# Designing a minibinder against an allophanate hydrolase C-terminal domain-containing protein

The target is an allophanate hydrolase C-terminal domain-containing protein from Pseudomonadota.

Target sequence: MIISNHSSAQIMQIAVVGAHLAGMPLHYQLTDRGCHFIKACKTASSYRLYALANTNPSKPGLVRVSEAGVAIDLEVYEMPIIEVGSFLNLIGHPLGLGSVELDDGAWVKGFICEPQAIISGVDISQFGGWRPYVRGLG

Starting binder sequence: MFDNPPRNVRTTLEIIARFPTKEHQIETLEFFLANLEWMRRELEKSGQSEAEKARIRAQIAAFKVEVRRRIAALKRQLQ

Backbone model:
Amino acid sequence: MIISNHSSAQIMQIAVVGAHLAGMPLHYQLTDRGCHFIKACKTASSYRLYALANTNPSKPGLVRVSEAGVAIDLEVYEMPIIEVGSFLNLIGHPLGLGSVELDDGAWVKGFICEPQAIISGVDISQFGGWRPYVRGLG
Amino acid sequence: MFDNPPRNVRTTLEIIARFPTKEHQIETLEFFLANLEWMRRELEKSGQSEAEKARIRAQIAAFKVEVRRRIAALKRQLQ
Repeated sequence: MIISNHSSAQIMQIAVVGAHLAGMPLHYQLTDRGCHFIKACKTASSYRLYALANTNPSKPGLVRVSEAGVAIDLEVYEMPIIEVGSFLNLIGHPLGLGSVELDDGAWVKGFICEPQAIISGVDISQFGGWRPYVRGLG
Repeated sequence: MFDNPPRNVRTTLEIIARFPTKEHQIETLEFFLANLEWMRRELEKSGQSEAEKARIRAQIAAFKVEVRRRIAALKRQLQ
């Protein structure tokens, strides 16, 4: 048995926390790329979530913290590797893809936020996720 | 200027159907309706031709019908 510590040469997992969640404005960027849904779960209790200023559509920023973190709702998808480059090109400052710890201790690639962006953002971690926050707005 | 509307809603409906409760499914679908309406408003503000706007507007309207039908079915199952 050969066990690889690399992802499959053809797919990788990506965790989304905001505009790419099912039903959100950018979810089609996943479905148009042949992504498959894996699960809805939470981050480890080491995160804060911020509503970012000046985004359209509205987007959150996920930030890992050393204290006062909470678990944040997310969804995990598999994306074909060939699609990752074009997907990454759609992601603009202050967001990027980094490593995110899930509530089961696994690490997956997912949306993270430049720390500077939280200065103008609103801490929305009390809502536990983007969907509950947006629901409360309207 | 923004992305085109989704090419189909069926994949998103299939994903939402895997959520653990009907209440969660309904809430997500209702947000999806609000997003489709947001997309319609962004379309009207865009620089696309009137012919393209008419085509996409009709597409969004058809998607809303599909989503509303799903919500109604789930709500009946909860009564």

All structures and effects on binding described here come from computation, not experiment.

## Phe2 to Tyr, Arg7 to Glu, Ile16 to Ala

What happens when the binder's Phe2, in the opening loop, becomes Tyr, while Arg7 and Ile16 in helix 1 become Glu and Ala?

Computed binding goes down. Neither design docks reliably, so contacts offer no explanation. The starting design remains the current lead.

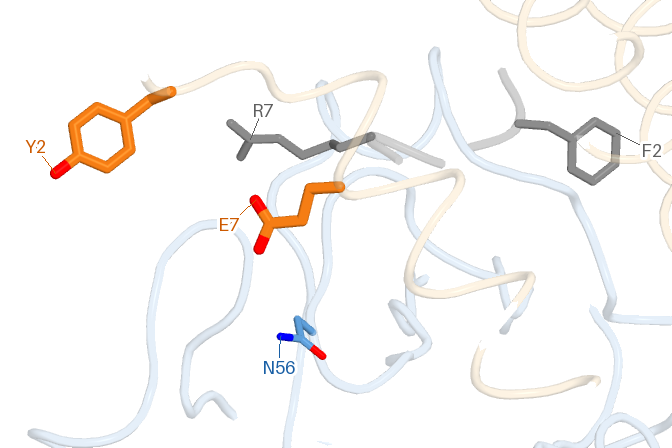
Phe2 to Tyr and Arg7 to Glu with target Asn56, the old binder overlaid on the new pose (old side chains gray, new orange, target residues blue). Each close-up shows one of several predicted models, with close polar atoms joined by dashes; a bond that most other predictions lack is treated as absent in the text.

## Val9 to Ala

What does changing Val9 in helix 1 to Ala do?

The substitution is predicted to be harmless, with no real gain. The binder's placement stays uncertain, and it is not adopted.

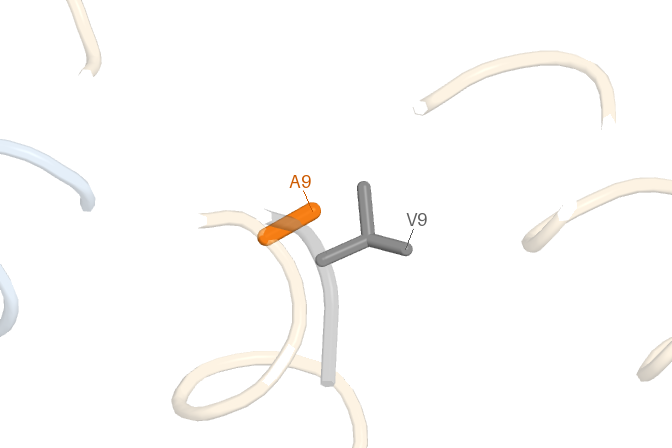
Val9 to Ala, with no target residue close enough to draw.

## Gln48 to Arg

How does Arg compare with Gln48 in a binder loop?

The predicted effect is positive, and this variant becomes the current lead. The binder now docks in a defined position, though contacts do not show why: Arg48 has no lasting contact with the target.

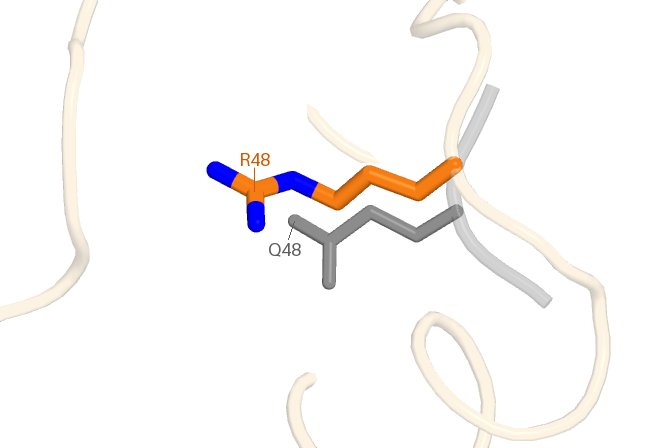
Gln48 to Arg, with no target residue nearby.

## Pro6 to Ala, Arg18 to Gln, Thr28 to Val

What follows from Pro6 to Ala and Arg18 to Gln in helix 1, plus Thr28 to Val in helix 2?

The set is expected to enhance affinity, and all three are kept. Val28 retains threonine's contact with target Ala22 and adds Arg131. Gln18 still lies against target Phe37 but lacks arginine's hydrogen bond to its backbone, and Ala6 gives up proline's contact with target Tyr28.

Elsewhere, binder Met1 trades a backbone hydrogen bond with Asn56 for packing against Tyr28, binder Asp3 loses its hydrogen bonds to Tyr28, and binder Phe19 reaches Glu75. No single substitution can take the credit.

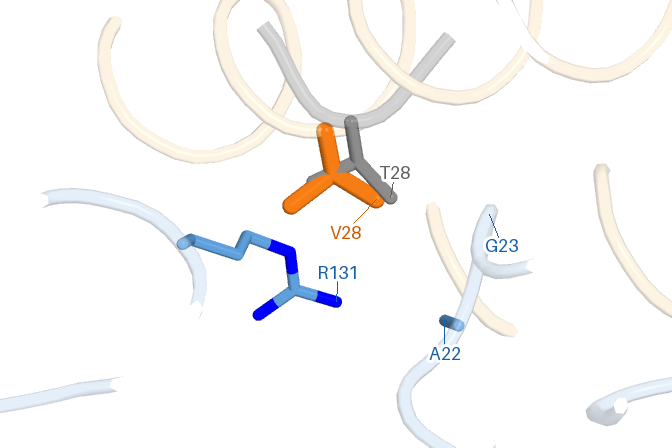
Thr28 to Val with target Ala22, Gly23 and Arg131.

## Ile15 to Leu, Phe31 to His, Trp38 to Pro

How does the binder fare with Ile15 to Leu in helix 1, and Phe31 to His and Trp38 to Pro in helix 2?

Computed binding goes down sharply, and the variant is discarded. Ile15 had rested against target Phe37 and Tyr77, Phe31 against Met24, Arg131, Val134 and Arg135, and Trp38 against Pro25. Now docking is unreliable. Proline may disrupt the helix, but the three effects cannot be separated.

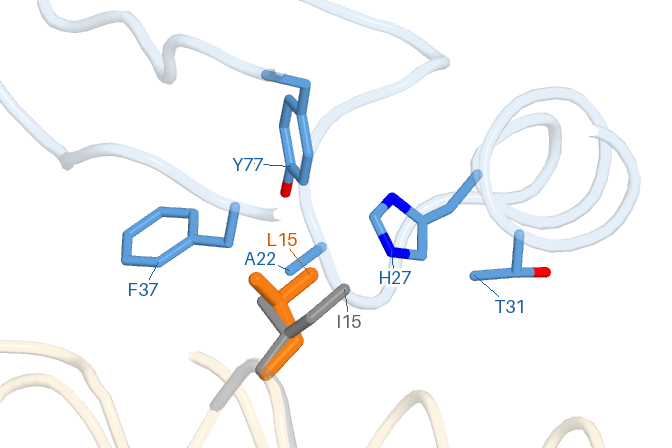
Ile15 to Leu, overlaid on the earlier pose, with target Phe37 and Tyr77.

## Phe19 to Asp

What if Phe19, in the loop after helix 1, becomes Asp?

This is predicted to be very harmful, so Phe19 stays. Its ring sits against target Ala22, Phe37 and Glu75, whereas the variant finds no dependable placement. Aspartate probably sacrifices nonpolar packing while bringing negative charge near Glu75.

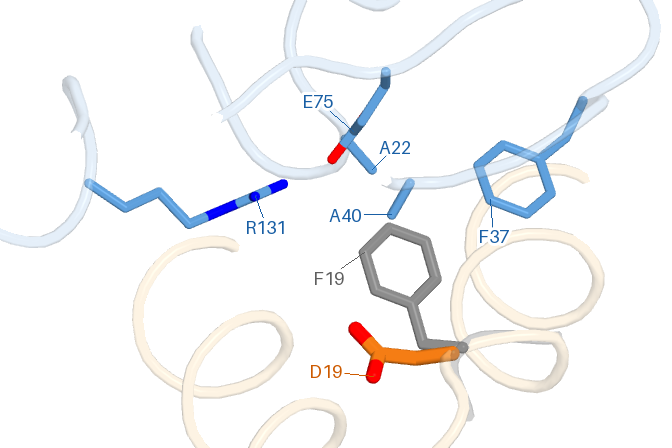
Phe19 to Asp, overlaid on the earlier pose, with target Ala22, Phe37 and Glu75.

## Val9 to Ala

What does Val9 to Ala do in the current lead?

It is expected to enhance affinity greatly and is carried forward. Neither side chain holds a contact with the target. Alanine may stabilize helix 1, but that is an inference. The same substitution was neutral in the starting design, so its effect depends on the surrounding sequence.

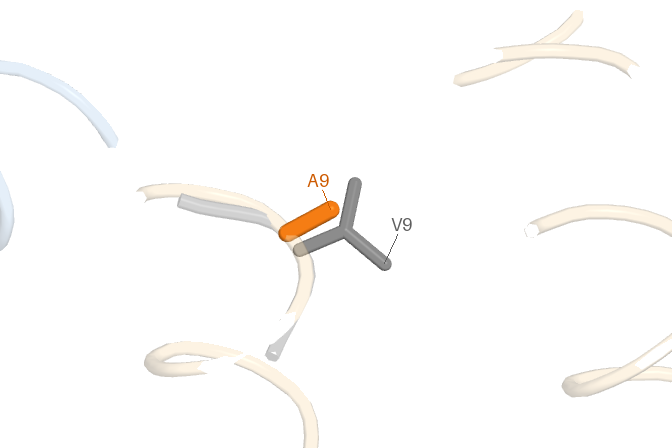
Val9 to Ala, with no target residue within drawing range.

## Pro5 to Phe

What comes of replacing Pro5, early in helix 1, with Phe?

The substitution is predicted to be helpful and joins the current lead. Contacts leave the gain unexplained, since neither residue consistently touches the target.

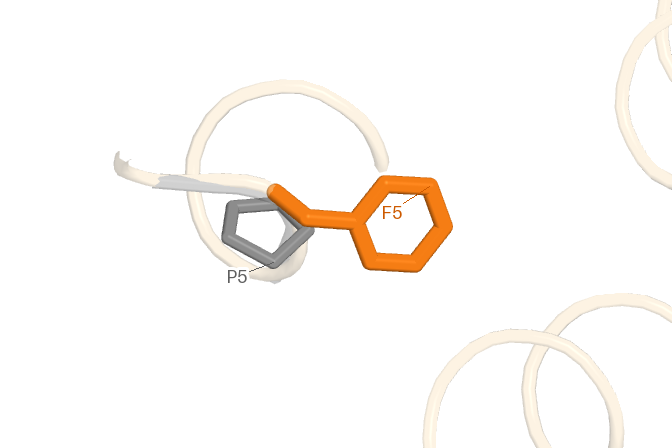
Pro5 to Phe, with no target residue nearby.

## Asn35 to Ser

How does Ser compare with Asn35 in helix 2?

The predicted effect is negative, and Asn35 is retained. Ser35 keeps the contact with target Pro25 and adds a hydrogen bond to the Gly23 backbone. Binder Phe32 also gains a backbone hydrogen bond to Gly23, and binder Trp38 reaches Pro57. These additions do not explain the decline: more contacts need not mean better predicted binding.

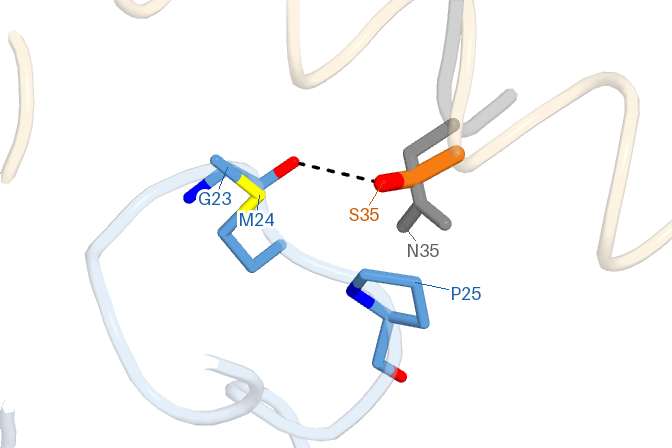
Asn35 to Ser with target Gly23, Met24 and Pro25.

## Val28 to Glu

What happens with Glu in place of Val28 in helix 2?

Computed binding goes down steeply, so valine stays. It nestles against target Ala22 and Arg131, while the variant no longer docks convincingly. Glutamate could in principle pair with arginine, but this spot seems to prefer a compact nonpolar group.

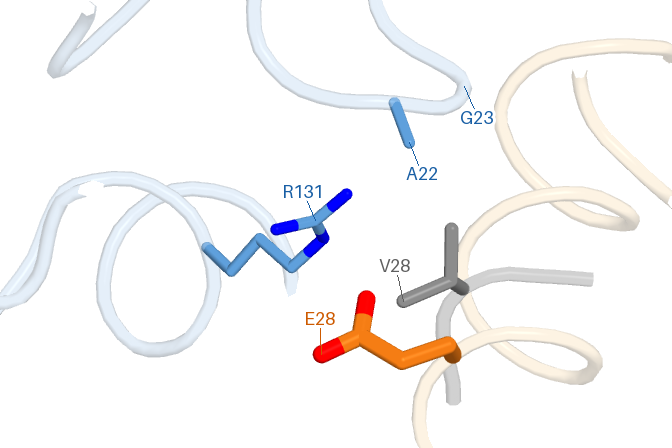
Val28 to Glu with target Ala22, Gly23 and Arg131.

## Asn8 to His, Phe19 to Tyr, Asn35 to Phe

What is the joint effect of Asn8 to His in helix 1, Phe19 to Tyr in the loop, and Asn35 to Phe in helix 2?

They are expected to reduce affinity greatly, and none is kept. In the current lead, Asn8 touches target Tyr28 and hydrogen-bonds to Thr31 and Asp32, Phe19 meets Ala22, Phe37, Ala40 and Glu75, and Asn35 meets Pro25. The variant's placement is uncertain. Each replacement is larger, so crowding is plausible, though the culprit is unknown.

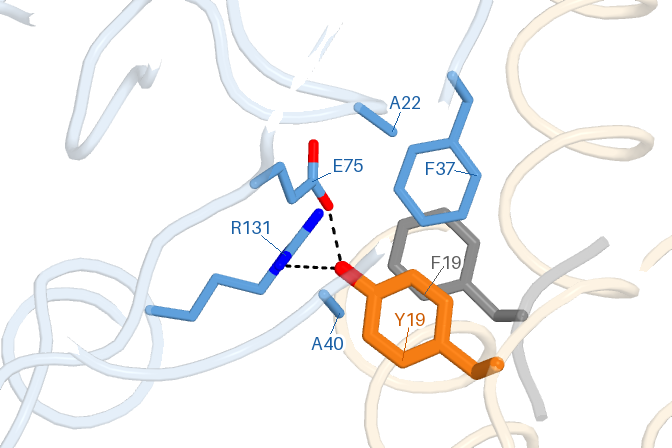
Phe19 to Tyr with target Ala22, Phe37, Ala40 and Glu75.

## Glu27 to Arg

What does reversing the charge of Glu27 in helix 2 with Arg do?

It is predicted to be harmful and is set aside. Glu27 lies against target Arg131, whereas Arg27 brings positive charge close to Arg135. Repulsion from this basic patch is the likely cost.

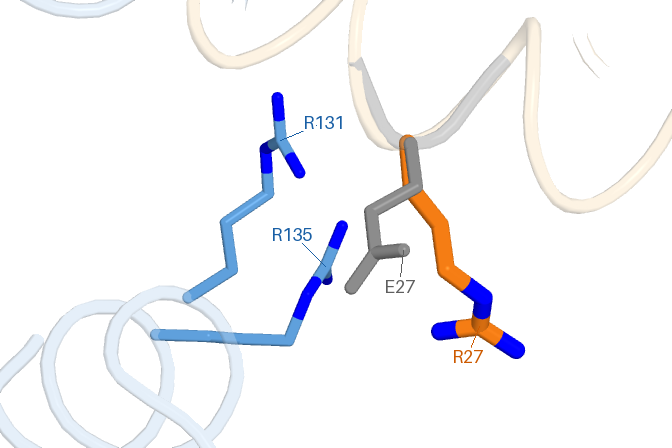
Glu27 to Arg with target Arg131 and Arg135.

## Phe32 to Trp

How does Trp compare with Phe32 in helix 2?

The predicted effect is strongly negative, so Phe32 remains. Both rings touch target Gly23, but binder Phe19 loses its contact with Ala40. The larger ring may shift the binder, although this small contact change hardly explains so large a drop.

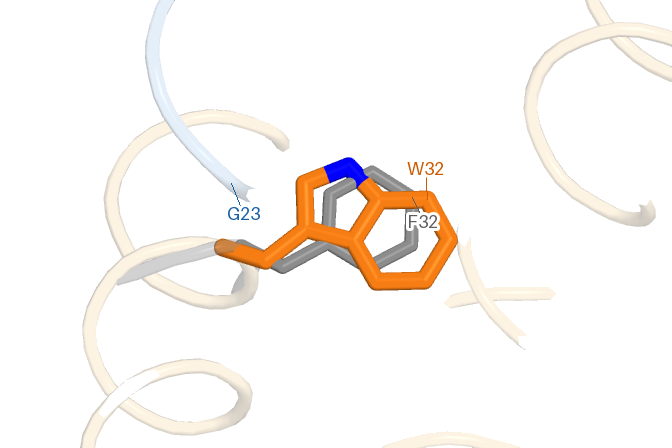
Phe32 to Trp with target Gly23.

## Arg7 to His, Ile15 to Ala, Asn35 to Ser

What results from Arg7 to His and Ile15 to Ala in helix 1, with Asn35 to Ser in helix 2?

Computed binding goes far down, and the current lead stands. Arg7's salt bridge to target Asp32 disappears, with His7 only grazing Thr31. Ala15 keeps target Phe37 but loses Tyr77. Ser35 exchanges the Pro25 contact for a hydrogen bond to the Gly23 backbone. Ser35 alone was less damaging, suggesting that one or both helix 1 substitutions add to the loss.

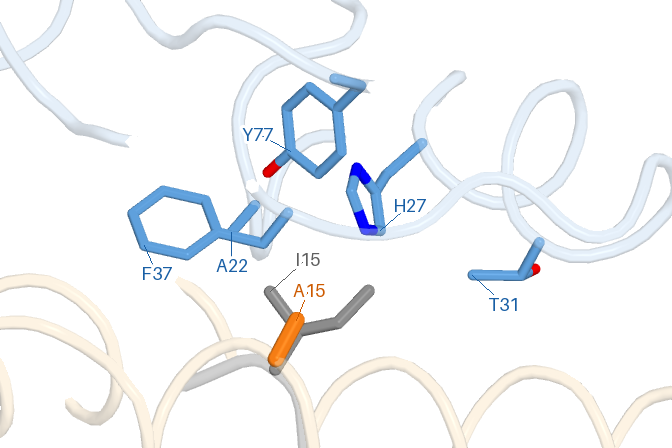
Ile15 to Ala with target Phe37 and Tyr77.

## Phe31 to His

What does Phe31 to His in helix 2 do on its own?

It is expected to reduce affinity and is not adopted. His31 meets the same target residues: Met24, Arg131, Val134 and Arg135. A smaller, more polar ring probably suits methionine, valine and the arginines' nonpolar stems less well.

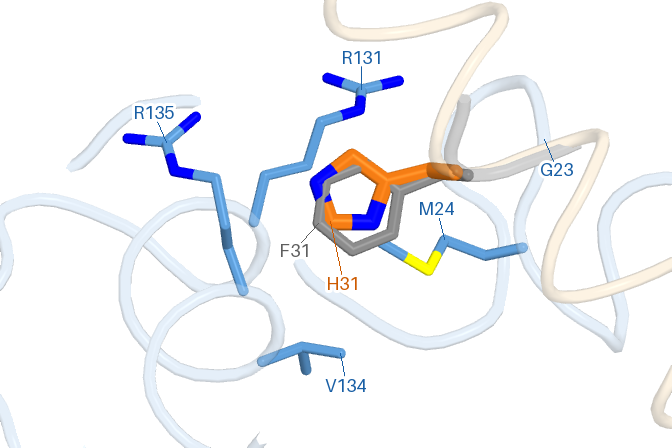
Phe31 to His with target Met24, Arg131, Val134 and Arg135.

## Val67 to Ala

What if Val67 in helix 3 becomes Ala?

The substitution is predicted to be harmless but brings no benefit, so Val67 stays. Neither residue engages the target. Binder Phe32 and Asn35 lose their contacts with Gly23 and Pro25, at no evident cost.

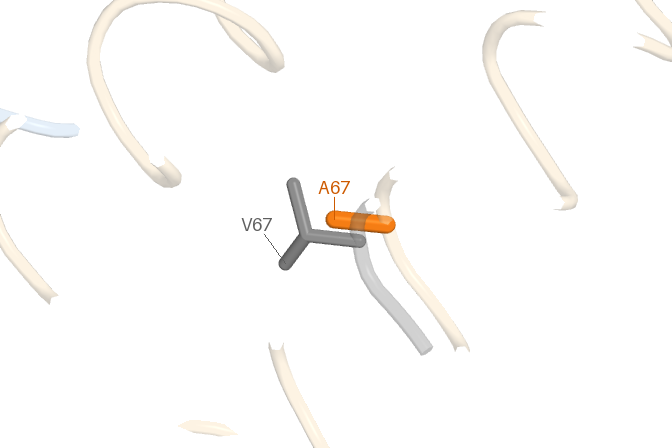
Val67 to Ala, with no target residue close enough to draw.

## Val28 to Ser

How does Ser compare with Val28 in helix 2?

The predicted effect is strongly negative, and valine is kept. Ser28 hydrogen-bonds to target Arg131 but loses valine's packing against it and Ala22. Binder Ile16 gains contact with Ala22, and binder His24 a hydrogen bond to Arg131. As with glutamate, polarity seems a poor exchange for nonpolar packing here.

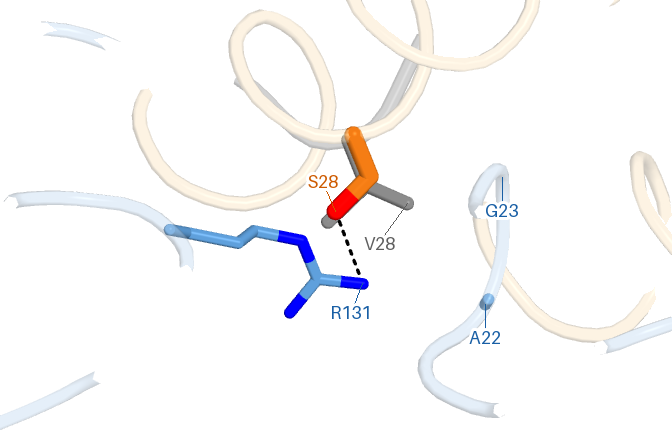
Val28 to Ser with target Ala22, Gly23 and Arg131.

## What the predictions favor

The best design carries Pro5 to Phe, Pro6 to Ala, Val9 to Ala, Arg18 to Gln, Thr28 to Val and Gln48 to Arg. Its interface is confidently modelled, and its predicted binding far exceeds that of the start.

Final binder sequence: MFDNFARNARTTLEIIAQFPTKEHQIEVLEFFLANLEWMRRELEKSGRSEAEKARIRAQIAAFKVEVRRRIAALKRQLQ

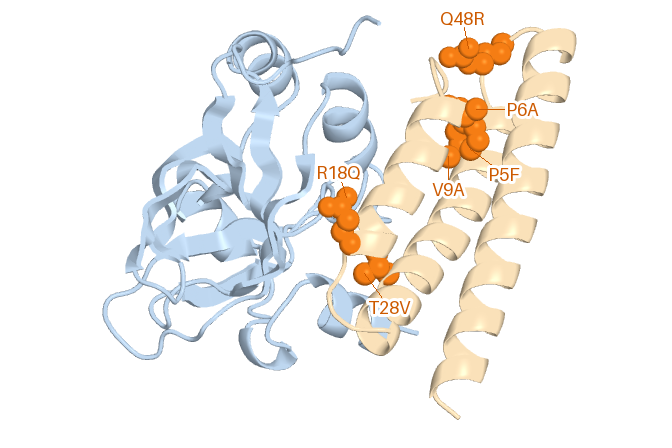
The final complex, with the target pale blue, the binder pale orange and side chains that differ from the start as orange spheres.

The predictions favor a nonpolar center on the binder: Phe19 against target Ala22, Phe37, Ala40 and Glu75; compact Val28 against Ala22 and Arg131; Phe31 against Met24, Arg131, Val134 and Arg135; and Phe32 over Gly23. Binder Ile15 and Trp38 extend this packing, though neither was changed alone.

Around it, they favor Glu27 beside target Arg131 and Asn35 against Pro25. The model also pairs binder Glu30 with Arg135, and binder Arg7 and Asn8 with Asp32, but their individual value is untested. Binder Phe5, Ala9 and Arg48 improve predicted binding without lasting target contact.

The substitutions to avoid are acid at binder position 19, polar or charged groups at 28, histidine at 31, extra bulk at 32, serine at 35 and positive charge at 27.